User: One glutamate stands out on the face of RuvA I want to understand: an acid with greasy neighbours on both sides. The target is the Holliday junction branch migration complex subunit RuvA from a Parcubacteria group bacterium, and the binder is an 82-residue minibinder. These are the starting sequences.
Target, RuvA: MISHLEGKILDKNEKFFVIDVGGIGYKVFSHSGILAKIPNIGQTVKIWTHLYVREDAMDLYGFLNQEELDFFEMLISISGIGPRSALGILEVAPVSGLKQAIVSEDETFFTKVSGIGRKTAGQNGGFGKGRKI
Starting binder: MSAEKARRMRKMLIRVLKEKAGLTEEQAREFIEAIESMPDDKIKRLYEVLKDGAENGSLEEAIGIFKLALRVYREEKAKAQQ

In silico complex, binder last:
């Protein structure tokens, strides 16, 4: 739905920032590493987003590059992993390291996460929401 | 977050590593060292991952992500010290 926003920073705090796009203020949640890199109020930024929709909420999650957005989306596709947990993981470990660890065949991770096959991640596409990273 | 809450969170994470993570004693020690040295805000994040997994019936998946995050954190910290 909404995957990218470009606009001026109106506000920011420890949990989110607000970006003005054509007179519309979007509240965008991010982890602390991203929030530290968001420019000062009044400056323009480009943000990759995921719109998370639940029965009682619509929340935007934002990232400075598409690689981190894509990995976030892969994480939330795992049963029991929601957006808050996915942001927490990305705050603890960088995407580059996480992708490298998955590619180097951590069998424990593949076996326990969304049924991704032990030998190859794409060997059985029927493991639900698993995606090539 | 208070120092007392952070200590309790570390104890819970260490218990999970020892009892449910399927690790050798040596592997568990290495991860325990990471937990003890990790900043409190990151500890809280890992604790929340396990708590959410347990509440949603997905604890095994949460433990897998937890172990992966710890491994990557240790490796990145080791690279920064080189």
């Amino acid at each position: 739905m909404i995957s990218h926003l470009e606009g001026k920073i109106l506000d920011k705090n420890e949990k989110f920032f607000v970006i003005d796009v054509g007179g519309i203020g979007y509240k965008v949640f991010s982890h602390s590493g991203i929030l530290a890199k968001i420019p000062n109020i009044g400056q323009t930024v480009k943000i990759w987003t995921h719109l998370y929709v639940r029965e009682d909420a619509m929340d935007l999650y934002g990232f400075l590059n598409q690689e981190e957005l894509d990995f976030f989306e892969m994480l939330i596709s795992i049963s029991g992993i929601g957006p808050r947990s996915a942001l927490g993981i990305l705050e603890v470990a960088p995407v580059s390291g996480l992708k490298q660890a998955i590619v180097s065949e951590d069998e424990t991770f593949f076996t326990k996460v969304s049924g991704i096959g032990r030998k190859t991640a794409g060997q059985n596409g029927g493991f639900g929401k698993g995606r090539k990273i | 977050m208070s120092a007392e809450k952070a200590r309790r969170m570390r104890k819970m994470l260490i218990r999970v590593l020892k009892e449910k993570a399927g690790l050798t004693e040596e592997q568990a020690r290495e991860f325990i060292e990471a937990i003890e040295s990790m900043p409190d805000d990151k500890i809280k994040r890992l604790y929340e991952v396990l708590k959410d997994g347990a509440e949603n019936g997905s604890l095994e998946e949460a433990i897998g992500i937890f172990k992966l995050a710890l491994r990557v954190y240790r490796e990145e910290k080791a690279k920064a010290q080189q």
How does the binder handle that glutamate, and what surrounds it?

Expert: That glutamate is the target's E91, and the binder meets it with two basic residues on its helix 3. R45 forms a salt bridge with it, and K42 hydrogen-bonds to its backbone. The binder's D41 also sits nearby, an acid close to an acid. Around E91 the surface turns greasy: the binder's V49, I65 and A69 touch the target's I89, while K42, L46 and Y73 touch V92. Farther along helix 4, L68 reaches the target's L98 and F109, V72 covers A93, G97 and L98, and E76 rests on P94. At the other end, D52 hydrogen-bonds to S85, S58 sits against G80 and E61 touches I78. Every structure and every binding effect discussed here comes from computation; none has been measured.

User: Take E76 first, near the end of helix 4. What does the E76A swap do to the starting design?

Expert: It is disfavored by the calculation, so the starting design remains the baseline. E76 lies against the target's P94, and with alanine the model no longer settles on a reliable placement, so no replacement contact can be read. Alanine is shorter and has no charge, and losing one or both of those features may be what hurts.

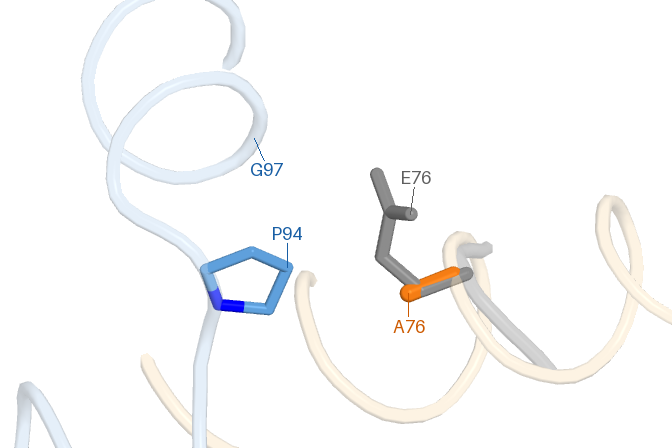
Close-up of E76A, with the old side chain in gray, the new one in orange and the target's P94 and G97 in blue. These views use one predicted model apiece and draw its polar contacts as dashes; only those that persist from model to model count as bonds in the text.

User: And E55I, which puts a greasy side chain near the end of helix 3?

Expert: Predicted binding is weaker, and the baseline is unchanged. E55 has no lasting contact with the target to lose, and the mutant gives no trustworthy pose. The contacts therefore don't explain the result.

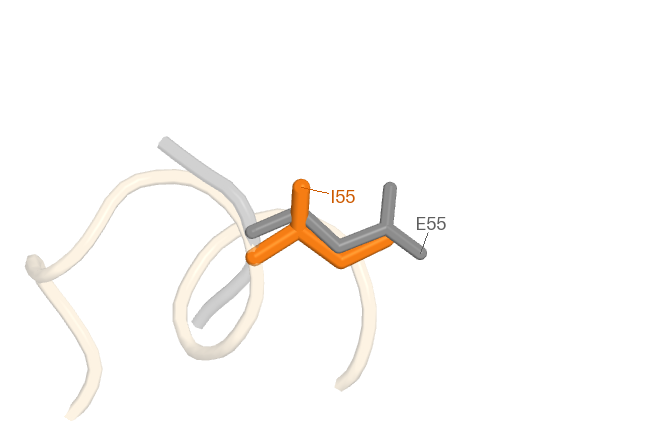
Close-up of E55I, with no target residue near enough to be drawn.

User: E48 is on the same helix. What happens with E48L?

Expert: This swap is predicted to be damaging, and it is not carried forward. In the baseline E48 only grazes the target's S85, and the leucine mutant has no dependable pose. Trading a charged side chain for a greasy one beside a polar serine is a plausible mismatch, though so light a contact is thin evidence.

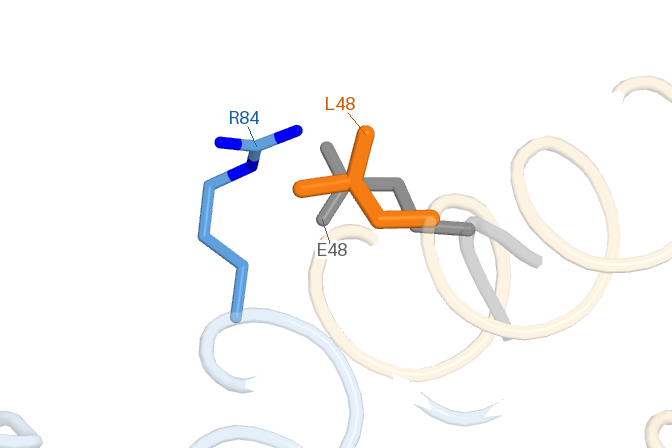
Close-up of E48L, with the target's R84 drawn.

User: D52 is a small acid on helix 3. Suppose it becomes the largest aromatic, D52W?

Expert: The calculation strongly disfavors it, and the baseline stays put. D52 hydrogen-bonds to the target's S85; with tryptophan, the predicted complex loses its definition altogether. The swap removes a compact negative charge and adds a great deal of bulk, and either change could be responsible.

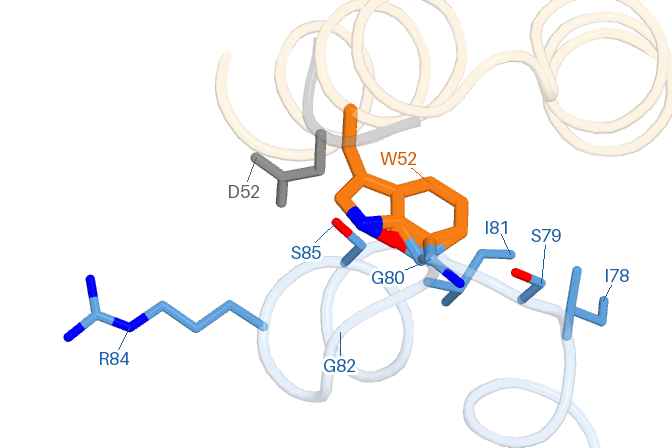
Close-up of D52W, with the target's I78, S79, G80, I81, G82, R84 and S85 drawn.

User: Next is the loop between helices 3 and 4. What does S58A do?

Expert: The swap is favored by the calculation, and S58A becomes part of the baseline. Residue 58 touches the target's G80 both before and after, so the local contact survives without the serine's hydroxyl. Elsewhere, the binder's E61 now also reaches the target's V113. One inference is that a polar group isn't needed against this glycine, but the contacts change too little to settle the matter.

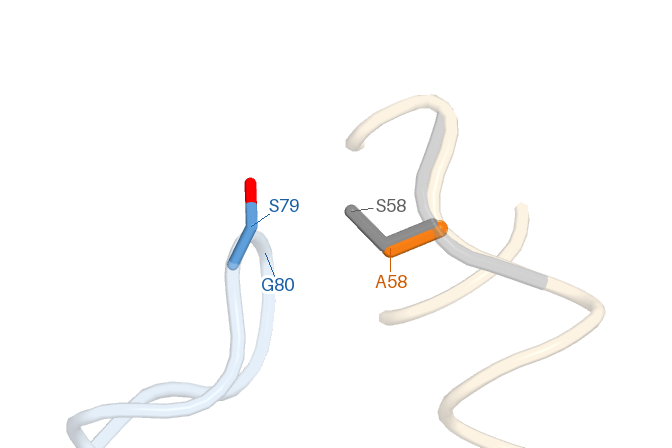
Close-up of S58A, the old binder laid onto the new pose, with the target's S79 and G80 drawn.

User: With S58A in place, what about I65E in the middle of helix 4?

Expert: Predicted binding is far weaker, so I65 stays. In the current baseline this isoleucine sits among the target's I81, I89 and F109, all hydrophobic. The glutamate mutant has no pose worth reading. A likely reason is that a charged side chain is poorly suited to such greasy surroundings.

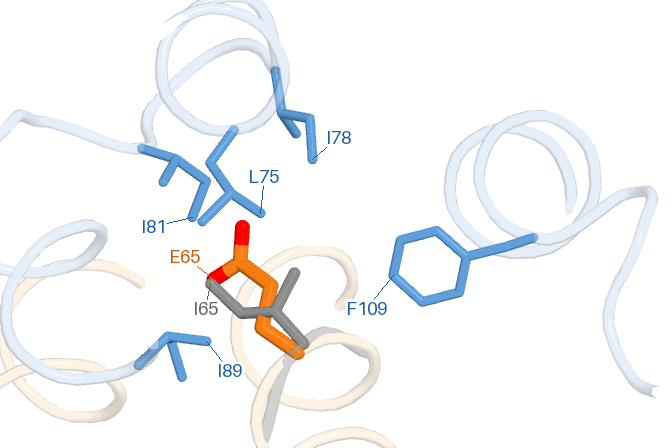
Close-up of I65E, the mutant laid onto the earlier design's pose, with the target's L75, I78, I81, I89 and F109 drawn.

User: Back to position 52. D52Q keeps a polar side chain but drops the charge. How does it fare?

Expert: It is predicted to be damaging, and D52 remains in the baseline. In the S58A design, D52 is modelled in a salt bridge with the target's R84. Q52 hydrogen-bonds to S85 instead, and the binder's N56 picks up a hydrogen bond to the backbone of G80. Those gains don't rescue the prediction, perhaps because a neutral glutamine cannot form a salt bridge with an arginine.

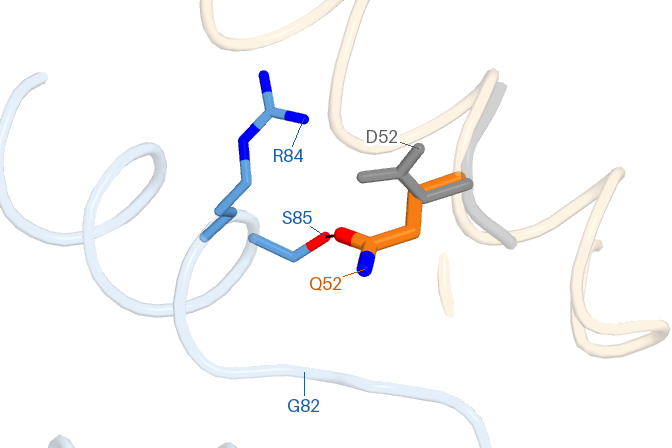
Close-up of D52Q, with the target's G82, R84 and S85 drawn.

User: A69G removes only a methyl group from helix 4. Does that matter?

Expert: A great deal, according to the prediction: binding comes out far weaker, and the baseline is kept. A69 touches the target's I89, and once it becomes glycine the model finds no convincing arrangement. Glycine offers no side chain to meet the isoleucine and also makes helices more flexible, so either effect may contribute.

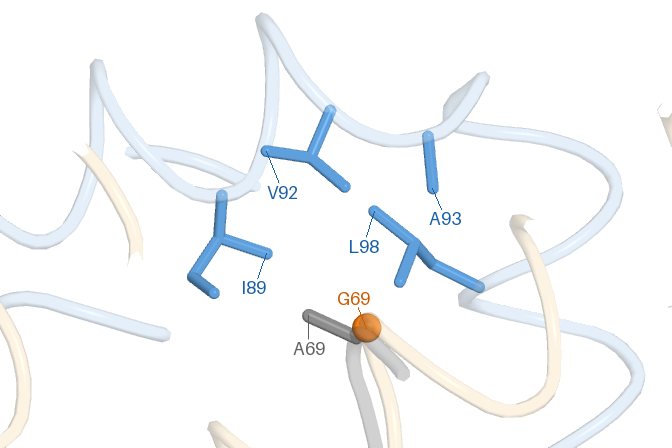
Close-up of A69G, with the target's I89, V92, A93 and L98 drawn.

User: E76 again, this time as E76L, close in size to glutamate but greasy?

Expert: The calculation disfavors it by a wide margin, and E76 stays. The contact with the target's P94 can't be traced in the mutant, because its pose is unreliable. Leucine has bulk but no charge, which hints that size alone isn't enough at this position. No basic partner on the target appears in the contacts, so what the charge does remains unclear.

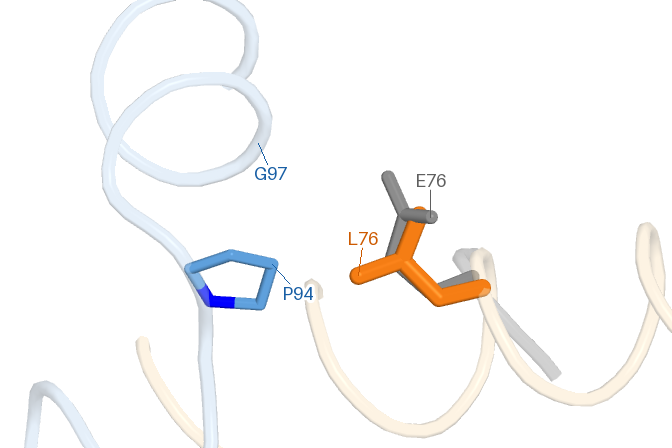
Close-up of E76L, with the target's P94 and G97 drawn.

User: E76A was modelled on the original design. What if the same swap is made on the S58A baseline?

Expert: Predicted binding drops sharply, a larger loss than the same swap showed on the starting design, and the baseline doesn't move. Once more the contact with the target's P94 gives way to a pose too uncertain to interpret. Alanine and leucine differ in size but both lack the acid, so losing the charge is the simplest shared explanation.

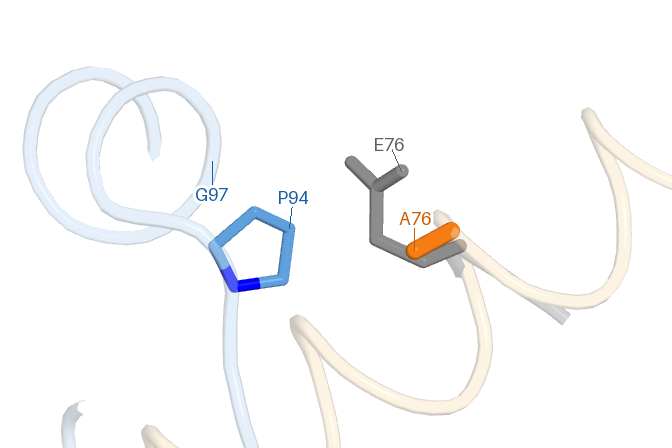
Close-up of E76A on the S58A baseline, with the target's P94 and G97 drawn.

User: E19 is on helix 1, away from the main contacts. What does E19A do?

Expert: It is disfavored by the calculation, and E19 is retained. Neither the glutamate nor the alanine holds a lasting contact with the target, so the interface offers no explanation.

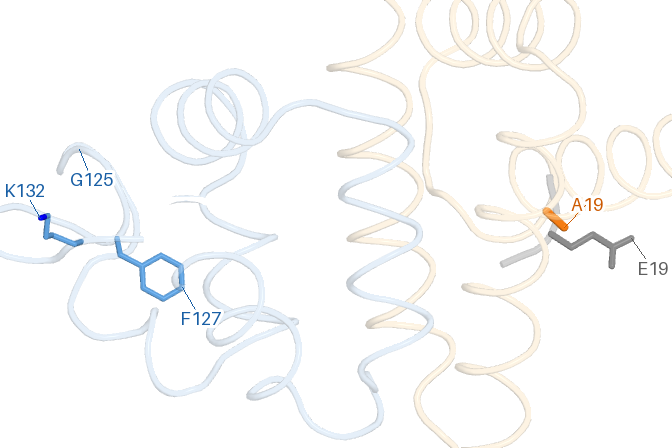
Close-up of E19A, with the target's G125, F127 and K132 drawn.

User: E61 is an acid near the start of helix 4. Would E61V be an improvement?

Expert: No: predicted binding is weaker, and the baseline keeps E61. The glutamate touches three hydrophobic target residues, I78, I81 and V113, whereas V61 touches only I81. Valine is greasier but shorter, so lost reach is a reasonable inference. The carbon chain of a glutamate can lie against greasy residues even though its tip is charged.

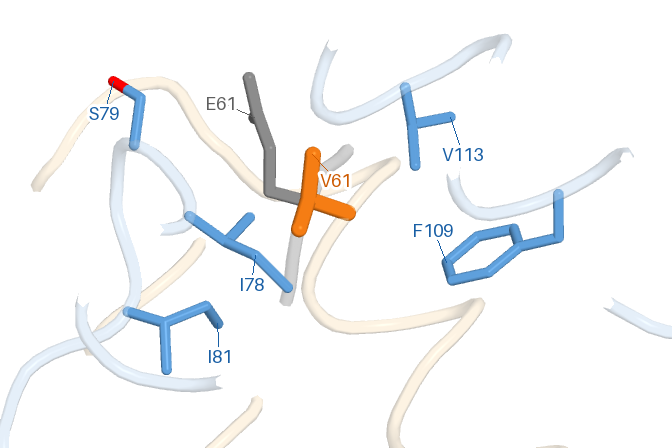
Close-up of E61V, with the target's I78, S79, I81, F109 and V113 drawn.

User: Position 52 once more: D52E keeps the acid and lengthens the side chain. What then?

Expert: This swap is predicted to be advantageous, and D52E joins S58A in the baseline. The modelled salt bridge from D52 to the target's R84 is replaced by hydrogen bonds from E52 to S85 and to the backbone of G82. The binder's N56 also comes to rest on G80 and hydrogen-bonds to its backbone. Glutamine brought similar bonds to S85 and G80 without the benefit, so a longer side chain that keeps its negative charge seems to suit this spot, which has R84 close by.

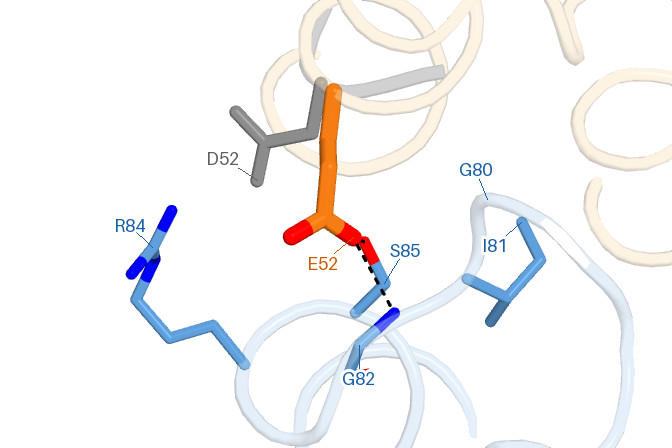
Close-up of D52E, with the target's G80, I81, G82, R84 and S85 drawn.

User: Now back to the target's glutamate. K42W puts a large aromatic beside it. How does that go?

Expert: Predicted binding is far weaker, and K42 stays. W42 still touches the target's E91 and V92, but the lysine's hydrogen bond to the backbone of E91 is gone. Neighbours suffer too: R45 no longer rests against E91, A69 loses I89 and Y73 loses V92, while I65 gains only I78. Tryptophan lacks the lysine's positive charge, a likely handicap next to an acid.

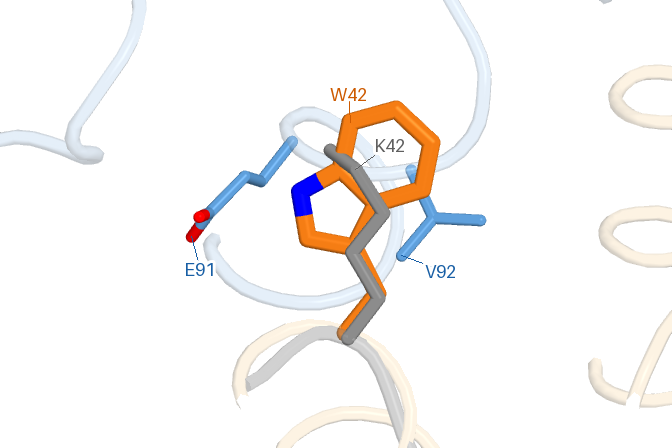
Close-up of K42W, with the target's E91 and V92 drawn.

User: V72 is one of the greasy residues on helix 4. What does trimming it with V72A do?

Expert: The calculation favors it, so the baseline now carries S58A, D52E and V72A. Residue 72 keeps the target's G97 and L98 but gives up A93 and P94, and the binder's L68 loses F109. In exchange, E61 reaches I81, A69 reaches V92, and K42's hydrogen bond moves from the backbone of E91 to that of V92. Perhaps the smaller side chain lets its neighbours settle better, though the contacts alone can't prove it.

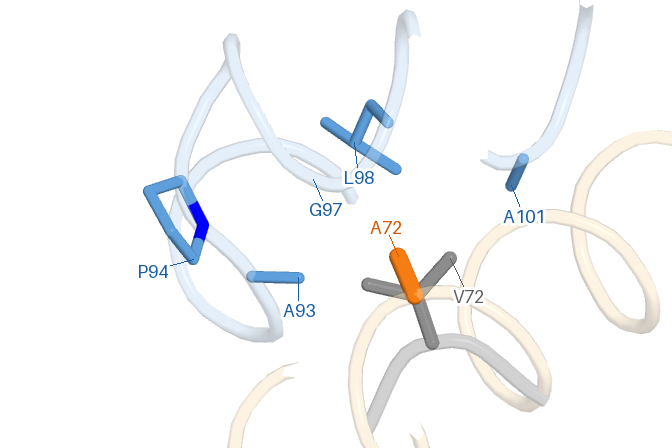
Close-up of V72A, with the target's A93, P94, G97, L98 and A101 drawn.

User: What about reversing a charge on helix 2, with E30K?

Expert: It is predicted to be tolerated, with essentially no change, so the baseline stands. Position 30 has no lasting target contact with either side chain. The binder's L68 regains the target's F109 in this mutant, but the prediction barely responds.

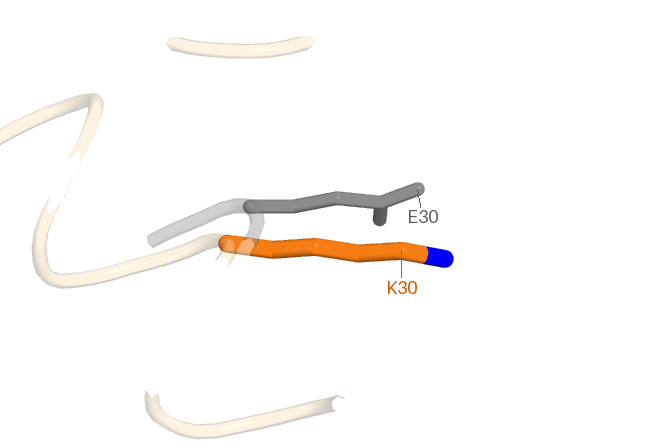
Close-up of E30K, with no target residue near enough to be drawn.

User: E76D at the end of helix 4 keeps the acid but shortens it. Does that hold up?

Expert: It does, in that predicted binding stays level, though with no gain to carry forward. D76 still lies against the target's P94, as E76 does. Alanine and leucine were both disfavored here, so the acid seems to matter more than its exact length.

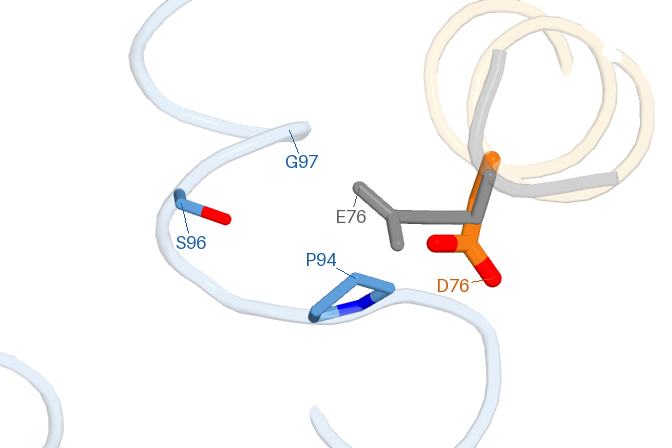
Close-up of E76D, with the target's P94, S96 and G97 drawn.

User: And K44E, a charge reversal on helix 3?

Expert: The calculation finds it neutral, and the baseline keeps K44. Neither the lysine nor the glutamate has a steady partner on the target, which fits the flat result.

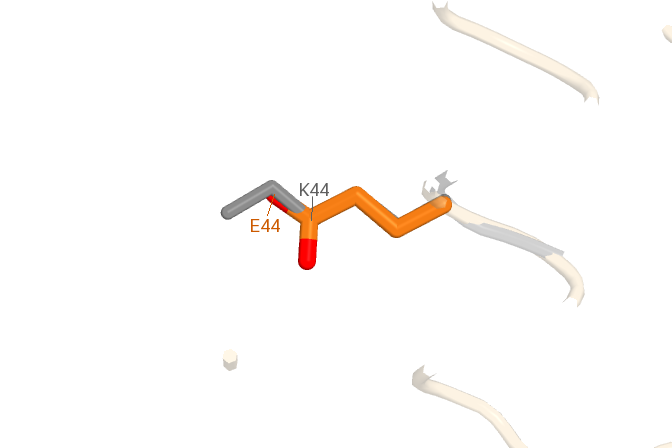
Close-up of K44E, with no target residue near enough to be drawn.

User: So which design comes out on top, and how does it differ from the start?

Expert: The best design is the baseline with three swaps, S58A, D52E and V72A. Its predicted binding is far stronger than the starting design's, and its modelled interface is a confident one.
Final binder: MSAEKARRMRKMLIRVLKEKAGLTEEQAREFIEAIESMPDDKIKRLYEVLKEGAENGALEEAIGIFKLALRAYREEKAKAQQ

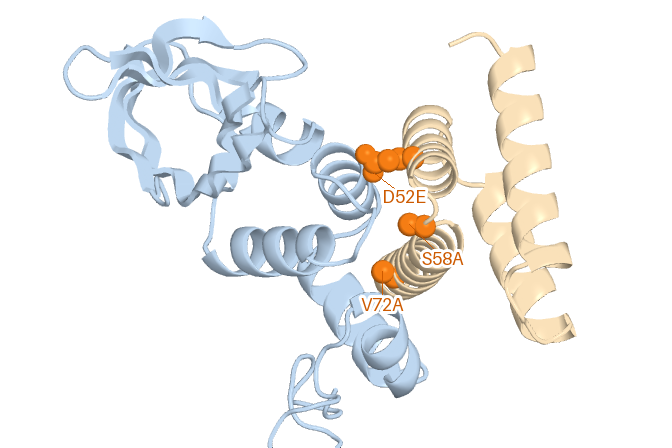
The whole final complex, with the target in pale blue, the binder in pale orange and the side chains that differ from the start as orange spheres.

User: What does this site on RuvA want from a binder?

Expert: The predictions favor a greasy centre with well-placed charges around it. At the centre, the target's I81 and I89 want a hydrophobic side chain such as I65, and a charge there is heavily penalized. Position 69 needs to be small but not bare: alanine serves I89 and V92, while glycine fails. Position 72, over G97 and L98, does better with alanine than with valine.

Around E91, the predictions favor keeping K42, whose replacement by tryptophan costs a great deal. R45 forms a salt bridge with E91 in the final model, but no swap tests it. Near R84, S85 and G82, position 52 favors a long acid: glutamate beats aspartate, while neutral glutamine and bulky tryptophan both lose. Position 76, beside P94, accepts either acid but neither alanine nor leucine. At position 61, glutamate's reach across I78, I81 and V113 serves better than valine. In the loop, alanine is preferred to serine against G80.

Avoid adding greasy residues at the helix 3 positions 48 and 55, where both attempts look harmful. Don't assume that positions without contacts are free to change, either: E30K and K44E are neutral, but E19A is disfavored for reasons the contacts don't show. These remain computed preferences, and whether the final design really binds is unknown.